# Shaping a nanobody interface on a GntR family regulator

An aspartate on a helix of a GntR family transcriptional regulator from Gammaproteobacteria marks the site examined here. It lies among other acidic residues, next to a patch of small and aliphatic side chains. Every structure and every effect on binding described below is predicted by computation, not measured.

Target sequence: MTLKTKLELARVKMIRYRILKVLDAGRPYPVGDGLLVEVLVDADLNVTQHEIRKALQYLADKGYLALSQPDSAAHWEARLLPQGVDYLENPSHDDPGITRPVEL

Starting nanobody: QVQLVESGGGLVQPGGSLRLSCAASRSISNFSSMGWYRQAPGKERESVASHYLGGFTLYADSVKGRFTISRDNAKNTVYLQMNSLKPEDTAVYYCTTRDSVTRERSWGQGTQVTVSS

Modelled complex:
């Protein structure tokens, strides 16, 4: 595995973590994928809507969030589920698909 | 290019309050986000509070419940109300914006906040 590939996997895992944090801040209301793009770009993660949607699908499949398309396929919404809350509140919970930021 | 001018910083005792202001040189309705970062001596600059189009706000865990970000579109101004201030809130506070079209981030010059007995 090249250094470039390792950095890309780490970025994808950080995107997943950041999505959970944003959904947590929005509770109890769902957060749209357009807003998720804006927030993560604001954090210098340089994400696209496609990358956000891939991360949303991954996290939904793992049971961390509920995903819906209330008006059309052009608009996605996500809401944090209790498993996602428990993950965020327990820093020792290890999930190989998600990277927590390093605290220094 | 937008100019951002912070004001309202100063020296305050622990438990006190300050309100920071950030005046923008053009309409703030054109920014996808506006927010506040801070940098304490020897530390990296960190996000404190952000306000997005549509009203969504995001806070650092260390300030949640104590700080409130708000905006006044008529005055082109963003505010940070800081309550229950602690010595660890001591830092230079920077206003920042992101243009909704160009995605460019702009920074103010900063205002010093010092929380000390």
């Amino acid at each position: 595995m090249t250094l470039k590939t390792k950095l890309e996997l780490a970025r994808v895992k950080m995107i997943r973590y950041r999505i959970l944090k944003v959904l947590d801040a929005g509770r109890p209301y769902p957060v749209g994928d357009g807003l998720l793009v804006e927030v993560l770009v604001d954090a210098d993660l340089n994400v696209t809507q496609h990358e956000i949607r891939k991360a949303l699908q991954y996290l939904a499949d793992k049971g961390y969030l509920a995903l819906s398309q209330p008006d059309s396929a052009a608009h996605w919404e996500a809401r944090l589920l209790p498993q996602g809350v428990d993950y965020l509140e327990n820093p020792s919970h290890d999930d190989p698909g998600i990277t927590r930021p390093v605290e220094l | 290019q937008v100019q951002l001018v912070e004001s309202g910083g100063g020296l305050v005792q622990p438990g006190g309050s300050l309100r920071l202001s950030c005046a923008a040189s053009r309409s703030i309705s054109n920014f996808s986000s506006m927010g506040w970062y801070r940098q304490a001596p020897g530390k990296e600059r960190e996000s404190v509070a952000s306000h997005y189009l549509g009203g969504f706000t995001l806070y650092a865990d260390s300030v949640k419940g104590r700080f409130t970000i708000s905006r006044d579109n008529a005055k082109n101004t963003v505010y940070l109300q800081m309550n229950s201030l602690k010595p660890e809130d001591t830092a230079v506070y920077y206003c920042t914006t992101r243009d909704s079209v160009t995605r460019e981030r702009s920074w103010g010059q900063g205002t010093q906040v010092t929380v000390s007995s």

Residues are numbered sequentially along each chain, not by an antibody scheme. The aspartate is target Asp42, which initially accepts hydrogen bonds from binder Ser33 (CDR1) and Tyr52 (CDR2) and forms salt bridges with Arg98 and Arg105 (CDR3). Binder Ser32 and Arg103 engage target Glu38, while Phe56 of CDR2 covers the target's nonpolar patch at Val22, Ala25, Gly26 and Leu35. Each round mutates the best binder so far, called the reference, and is judged against it.

## The nonpolar patch and the acidic helix

Round 1 changes leucine 58 to methionine in CDR2, and the calculation favors it. Leucine only grazes target Ala25 and Val39, whereas methionine packs against Val22 and Ala25. Its longer, flexible side chain probably reaches the patch more easily. Binder Phe56 also gains target Val39, although Arg98 loses its packing on target Val41. Met58 enters the reference.

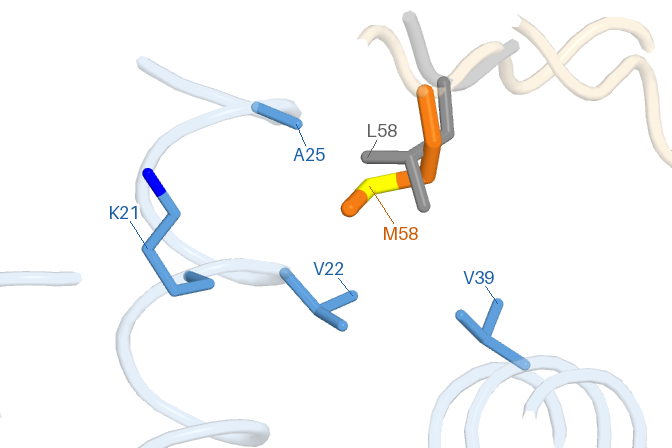
Leucine 58 to methionine near target Val22 and Ala25, with the old side chain gray, the new one orange and target residues blue. These views use one predicted model apiece and draw its polar contacts as dashes; the description keeps to bonds found in a majority of the models.

Round 2 combines serine 33 to alanine, arginine 98 to glycine and arginine 105 to lysine, and is strongly disfavored. All the original side chains engage target Asp42, and the variant has no reliable pose. Removing a hydroxyl and a positive charge may leave too little polar anchoring in this background.

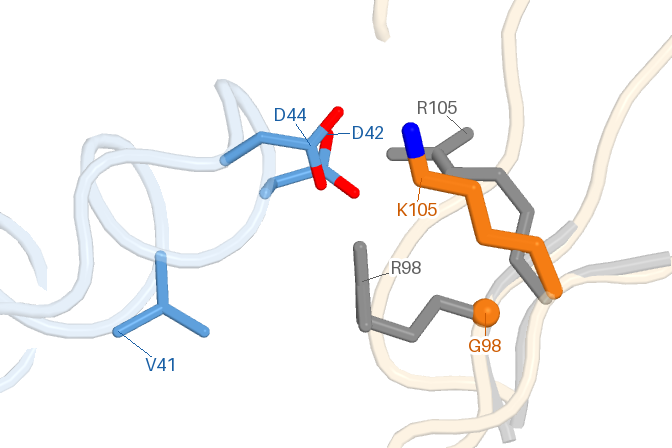
Arginine 105 to lysine and arginine 98 to glycine, laid onto the earlier pose beside target Asp42 and Asp44.

In round 3, glycine 55 to serine, methionine 58 to glutamate and arginine 105 to lysine are heavily disfavored. Position 55 makes no stable contact either way. Glu58 trades packing on target Val22 and Ala25 for a salt bridge to Arg18, while Lys105 keeps the hydrogen bond to the backbone of target Asp42 but loses the salt bridge. The new ion pair apparently cannot repay these losses.

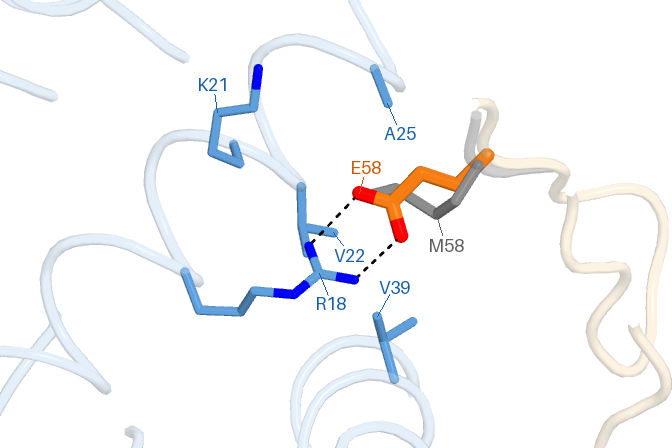
Methionine 58 to glutamate, with target Arg18, Val22 and Ala25.

Round 4 brings tyrosine 52 to phenylalanine, methionine 58 to leucine and arginine 105 to lysine, a set the calculation disfavors. Phe52 still rests on target Val39 and Asp42 but lacks the hydroxyl for the hydrogen bond. Leu58 only skims the patch, and Lys105 leaves target Asp42 for Asp44. Any of these shifts could contribute.

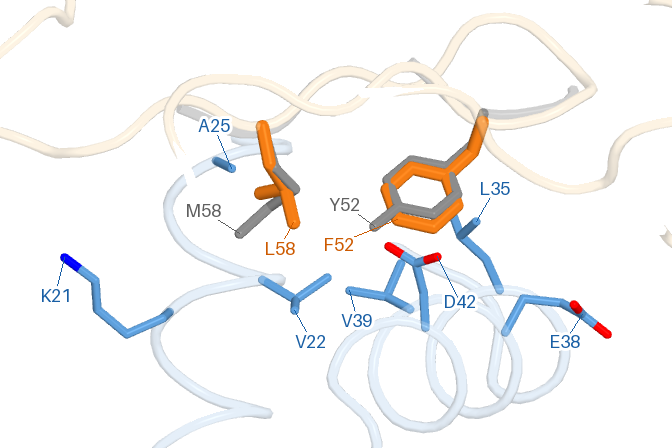
Tyrosine 52 to phenylalanine and methionine 58 to leucine, with target Ala25, Val39 and Asp42.

Serine 50 to glutamine, arginine 98 to lysine and arginine 103 to tyrosine, in round 5, are also disfavored. Position 50 in CDR2 remains marginal, and Tyr103 gives up light contact with target Glu38 and Val41. Lys98 pairs with target Asp42 but no longer with Asp44. Binder Ser33 and Arg105 lose hydrogen bonds to Asp42, and a new one from binder Tyr37 to its backbone seems insufficient compensation.

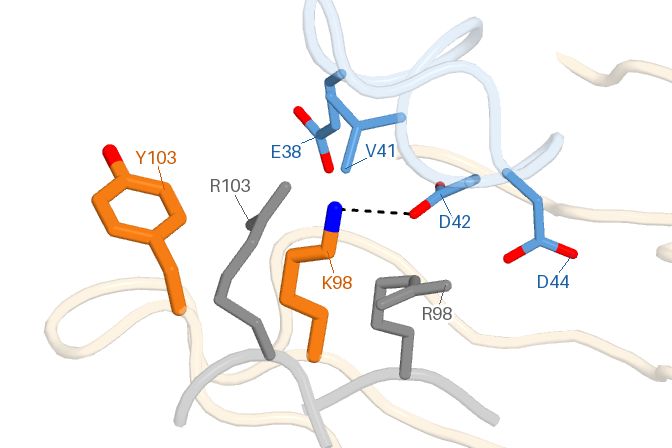
Arginine 98 to lysine and arginine 103 to tyrosine, with target Glu38, Asp42 and Asp44.

## The aromatic residues of CDR2

Round 6 changes only phenylalanine 56 to isoleucine and is disfavored. Isoleucine retains target Gly26 and Leu35 and reaches Val31, but gives up Val22, Ala25 and Val39. Binder Met58 also slips from target Ala25 toward Lys21. Hydrophobicity alone appears inadequate here, since a broad ring spans surface that a compact, branched side chain cannot.

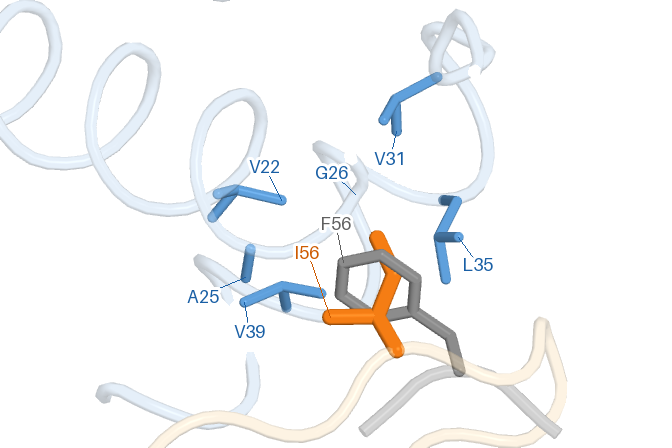
Phenylalanine 56 to isoleucine, with target Val22, Gly26, Val31 and Leu35.

Round 7 tests tyrosine 52 to valine, which the calculation likewise disfavors. Valine packs against target Glu38, Val39 and Asp42 but cannot donate the tyrosine's hydrogen bond. Binder Ser50 picks up a bond to Asp42, while Arg98 loses its salt bridge there. Packing and rearranged polar contacts seem not to replace the phenol group.

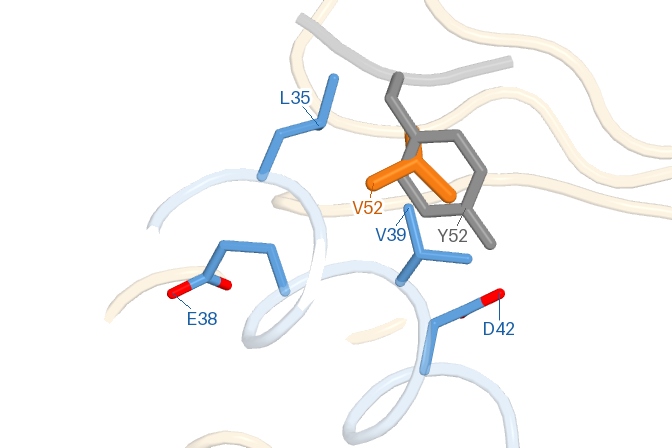
Tyrosine 52 to valine, with target Glu38, Val39 and Asp42.

In round 8, serine 33 to aspartate, tyrosine 52 to arginine and arginine 98 to tryptophan are disfavored by a wide margin. No dependable binding geometry emerges. A plausible reading is that Asp33 brings negative charge toward target Asp42 just as the salt bridges from Arg98 disappear.

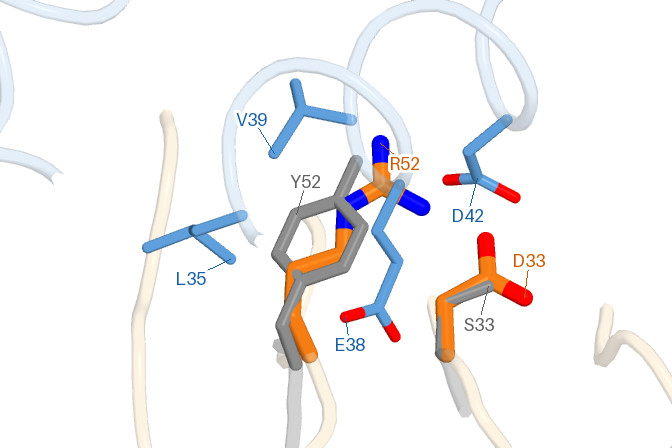
Tyrosine 52 to arginine and serine 33 to aspartate, superposed on the earlier pose near target Glu38 and Asp42.

Round 9 joins tyrosine 52 to histidine, methionine 58 to isoleucine and arginine 98 to asparagine, and is strongly disfavored. The variant cannot be placed with confidence. Shorter side chains and the lost charge may undermine the nonpolar and acidic contacts together.

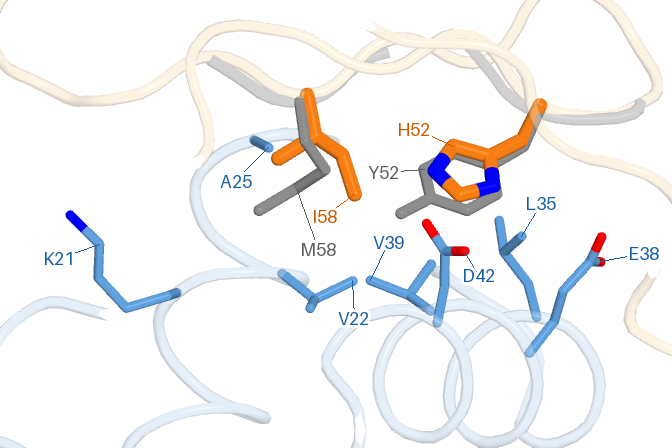
Tyrosine 52 to histidine and methionine 58 to isoleucine, laid onto the earlier pose near target Val22 and Asp42.

## CDR1 and CDR2 along the helix

Serine 32 to threonine, in round 10, is neither favored nor disfavored. Both CDR1 side chains merely brush target Glu38, so the extra methyl group seems to add little, although binder Arg98 gains packing on target Asp42. The reference keeps serine.

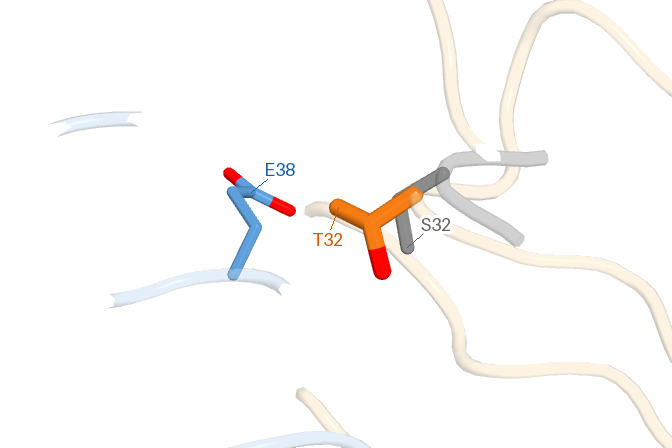
Serine 32 to threonine beside target Glu38.

Round 11 changes leucine 53 to arginine in CDR2, and the calculation is essentially indifferent. Leucine has no lasting target contact, and arginine only approaches target Glu38. The charges are complementary, but no salt bridge forms, and the mutation is not retained.

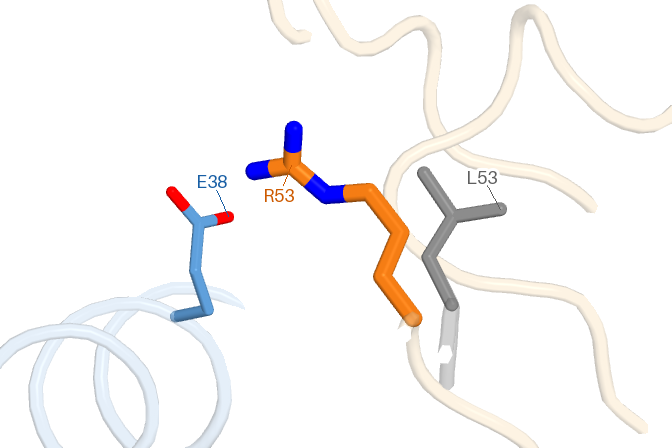
Leucine 53 to arginine beside target Glu38.

Round 12 introduces tyrosine 52 to tryptophan, threonine 57 to tyrosine and methionine 58 to tryptophan, which together are heavily disfavored. In the reference, Tyr52 and Met58 already lie against the target, and Thr57 grazes its Ala25. The variant yields no trustworthy pose, perhaps because so much added bulk crowds CDR2.

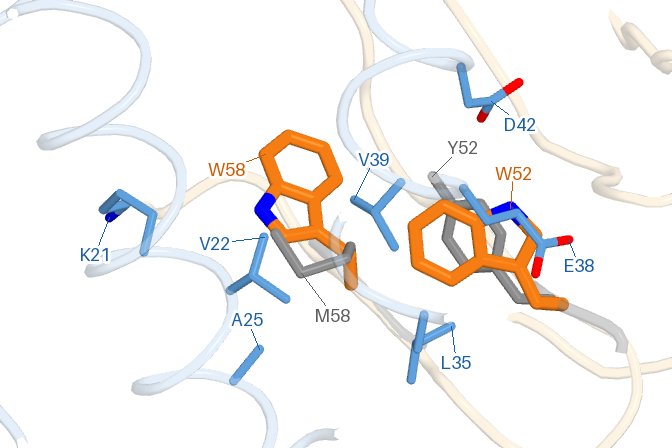
Tyrosine 52 to tryptophan and methionine 58 to tryptophan, overlaid on the earlier pose near target Ala25, Val39 and Asp42.

In round 13, serine 32 to threonine, serine 33 to alanine and leucine 53 to serine are favored. Ser53 hydrogen-bonds to target Glu38 through both backbone and side chain, and Thr32 packs against the same glutamate. Ala33 exchanges a hydrogen bond to target Asp42 for packing, while binder Arg98 and Arg103 settle onto target Val41. Closer engagement of Glu38 is a likely explanation, though no mutation can take sole credit. All three join the reference.

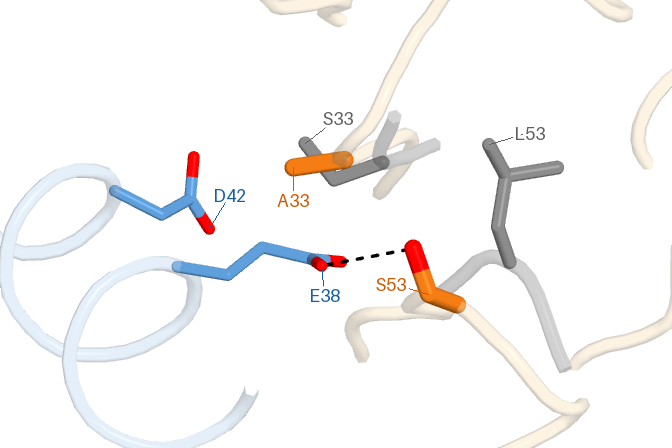
Serine 33 to alanine and leucine 53 to serine, with target Glu38 and Asp42.

## CDR3 and the loop beyond Asp42

Round 14 combines methionine 34 to leucine, arginine 98 to glycine and arginine 105 to lysine, and the calculation favors the set. Position 34 in CDR1 has no persistent target contact, and Gly98 surrenders the arginine's packing and its salt bridges to target Asp42 and Asp44. However, Lys105 preserves the bonds to Asp42 and adds packing on target Leu45. Binder Ser100 now lies against target Glu38 and Val41, possibly because glycine lets CDR3 settle differently. These mutations are carried forward.

The reference now contains every mutation from round 2. Their effect evidently depends on context, and the new hold on target Glu38 may be what makes them tolerable.

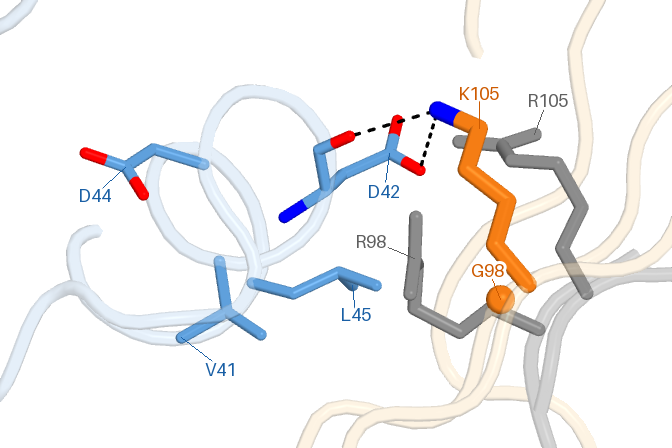
Arginine 98 to glycine and arginine 105 to lysine, with target Asp42, Asp44 and Leu45.

Threonine 32 to serine, methionine 58 to leucine and lysine 105 to arginine make up round 15, which is disfavored. Ser32 still packs on target Glu38, and Arg105 holds target Asp42 but not Leu45. Leu58 makes only glancing contacts where methionine covers target Lys21, Val22 and Ala25. That loss agrees with round 1 and probably contributes.

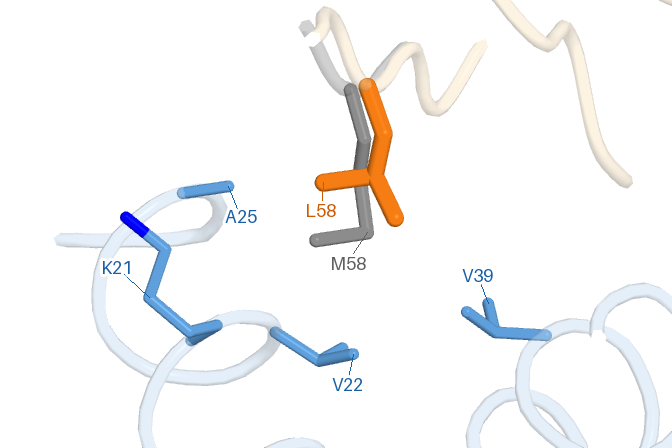
Methionine 58 to leucine, with target Lys21, Val22 and Ala25.

## The joint face of CDR2 and CDR3

Round 16 changes tyrosine 52 to methionine, phenylalanine 56 to tyrosine and arginine 103 to tyrosine, and is strongly disfavored. In the reference, Arg103 rests on target Val41 and hydrogen-bonds to the backbone of Leu45 and Val47. Disturbing these bonds while removing the Tyr52 hydroxyl could be costly, but without a credible pose the cause stays uncertain.

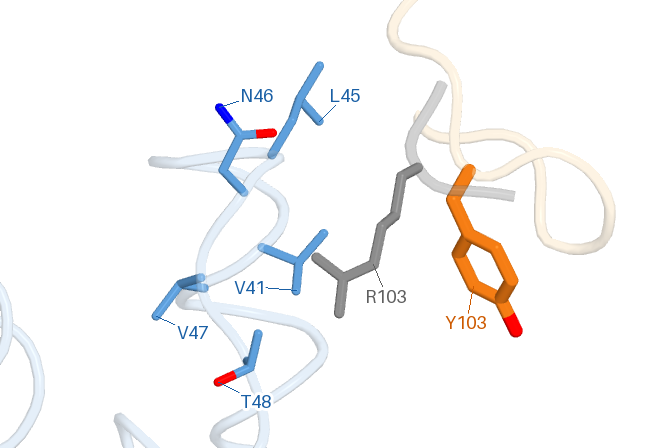
Arginine 103 to tyrosine, laid onto the earlier pose near target Val41, Leu45 and Val47.

In round 17, serine 53 to valine, phenylalanine 56 to proline and serine 100 to glutamate are sharply disfavored. The binder adopts a different pose, with Val53 at target Arg18 and Leu45, Pro56 scarcely reaching Arg18, and Glu100 against target Leu7 and Ala10. Losing the ring and the Ser53 hydroxyl, while adding an acid near target Glu38, plausibly destabilizes the original arrangement.

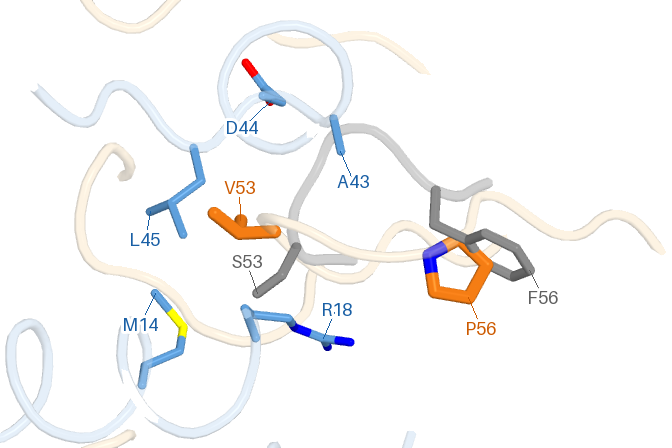
Serine 53 to valine and phenylalanine 56 to proline, with the old binder laid onto the new pose near target Arg18 and Leu45.

Round 18 tries phenylalanine 56 to valine, threonine 57 to phenylalanine and serine 100 to phenylalanine, which the calculation strongly disfavors. No pose is well defined. Valine probably covers too little of the patch, as isoleucine does, and a ring at position 100 may not fit where serine meets target Glu38 and Val41.

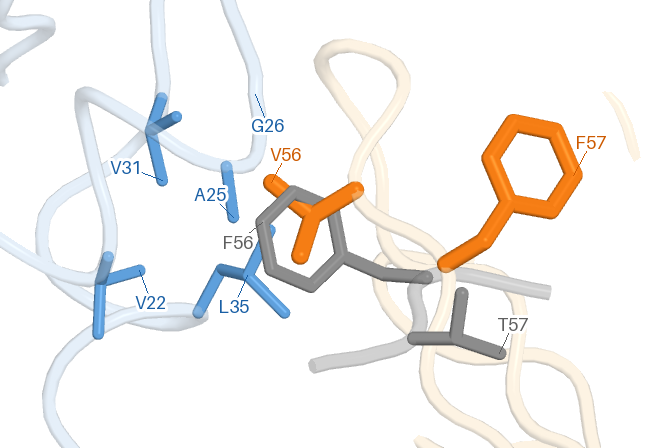
Phenylalanine 56 to valine and threonine 57 to phenylalanine, with target Val22, Ala25 and Leu35.

## What the site asks of a binder

The best design overall is the reference from round 14, which is strongly favored over the start and has a confidently predicted interface. It carries Thr32, Ala33, Leu34, Ser53, Met58, Gly98 and Lys105.

Final nanobody: QVQLVESGGGLVQPGGSLRLSCAASRSISNFTALGWYRQAPGKERESVASHYSGGFTMYADSVKGRFTISRDNAKNTVYLQMNSLKPEDTAVYYCTTGDSVTREKSWGQGTQVTVSS

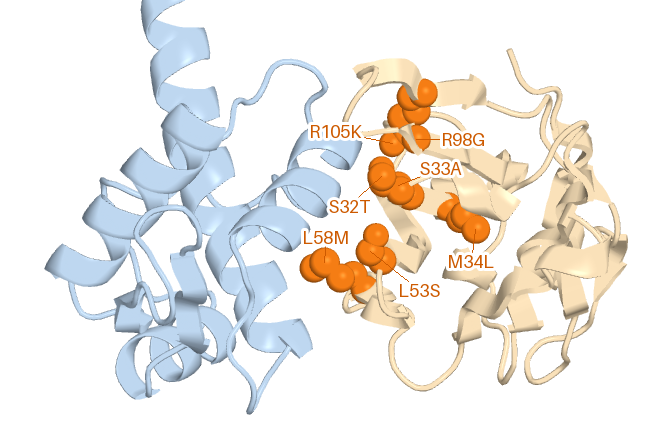
The final complex, with the target pale blue, the binder pale orange and side chains that differ from the start as orange spheres.

Over the target's nonpolar patch around Val22 and Ala25, the predictions favor a broad phenyl ring at binder position 56 and a flexible methionine at 58. At target Asp42, they favor a tyrosine at 52, which both packs and donates a hydrogen bond. Single mutations support each of these preferences.

The other preferences rest on combined mutations. Small residues at binder positions 32, 33, 53 and 100 fit closely along the acidic helix, with Ser53 donating hydrogen bonds to target Glu38. The long, basic Arg103 and Lys105 reach the target's loop backbone and Asp42, respectively. Framework Asp61 pairs with target Lys21, but its contribution is untested.

The predictions argue against shorter, branched side chains at 52, 56 and 58, and against combinations that crowd CDR2 with large rings or place acids near the target's carboxylates. They do not simply reward salt bridges: the favored binder gives up those of Arg98 while keeping the patch covered and both Glu38 and Asp42 of the target supplied with hydrogen-bond donors.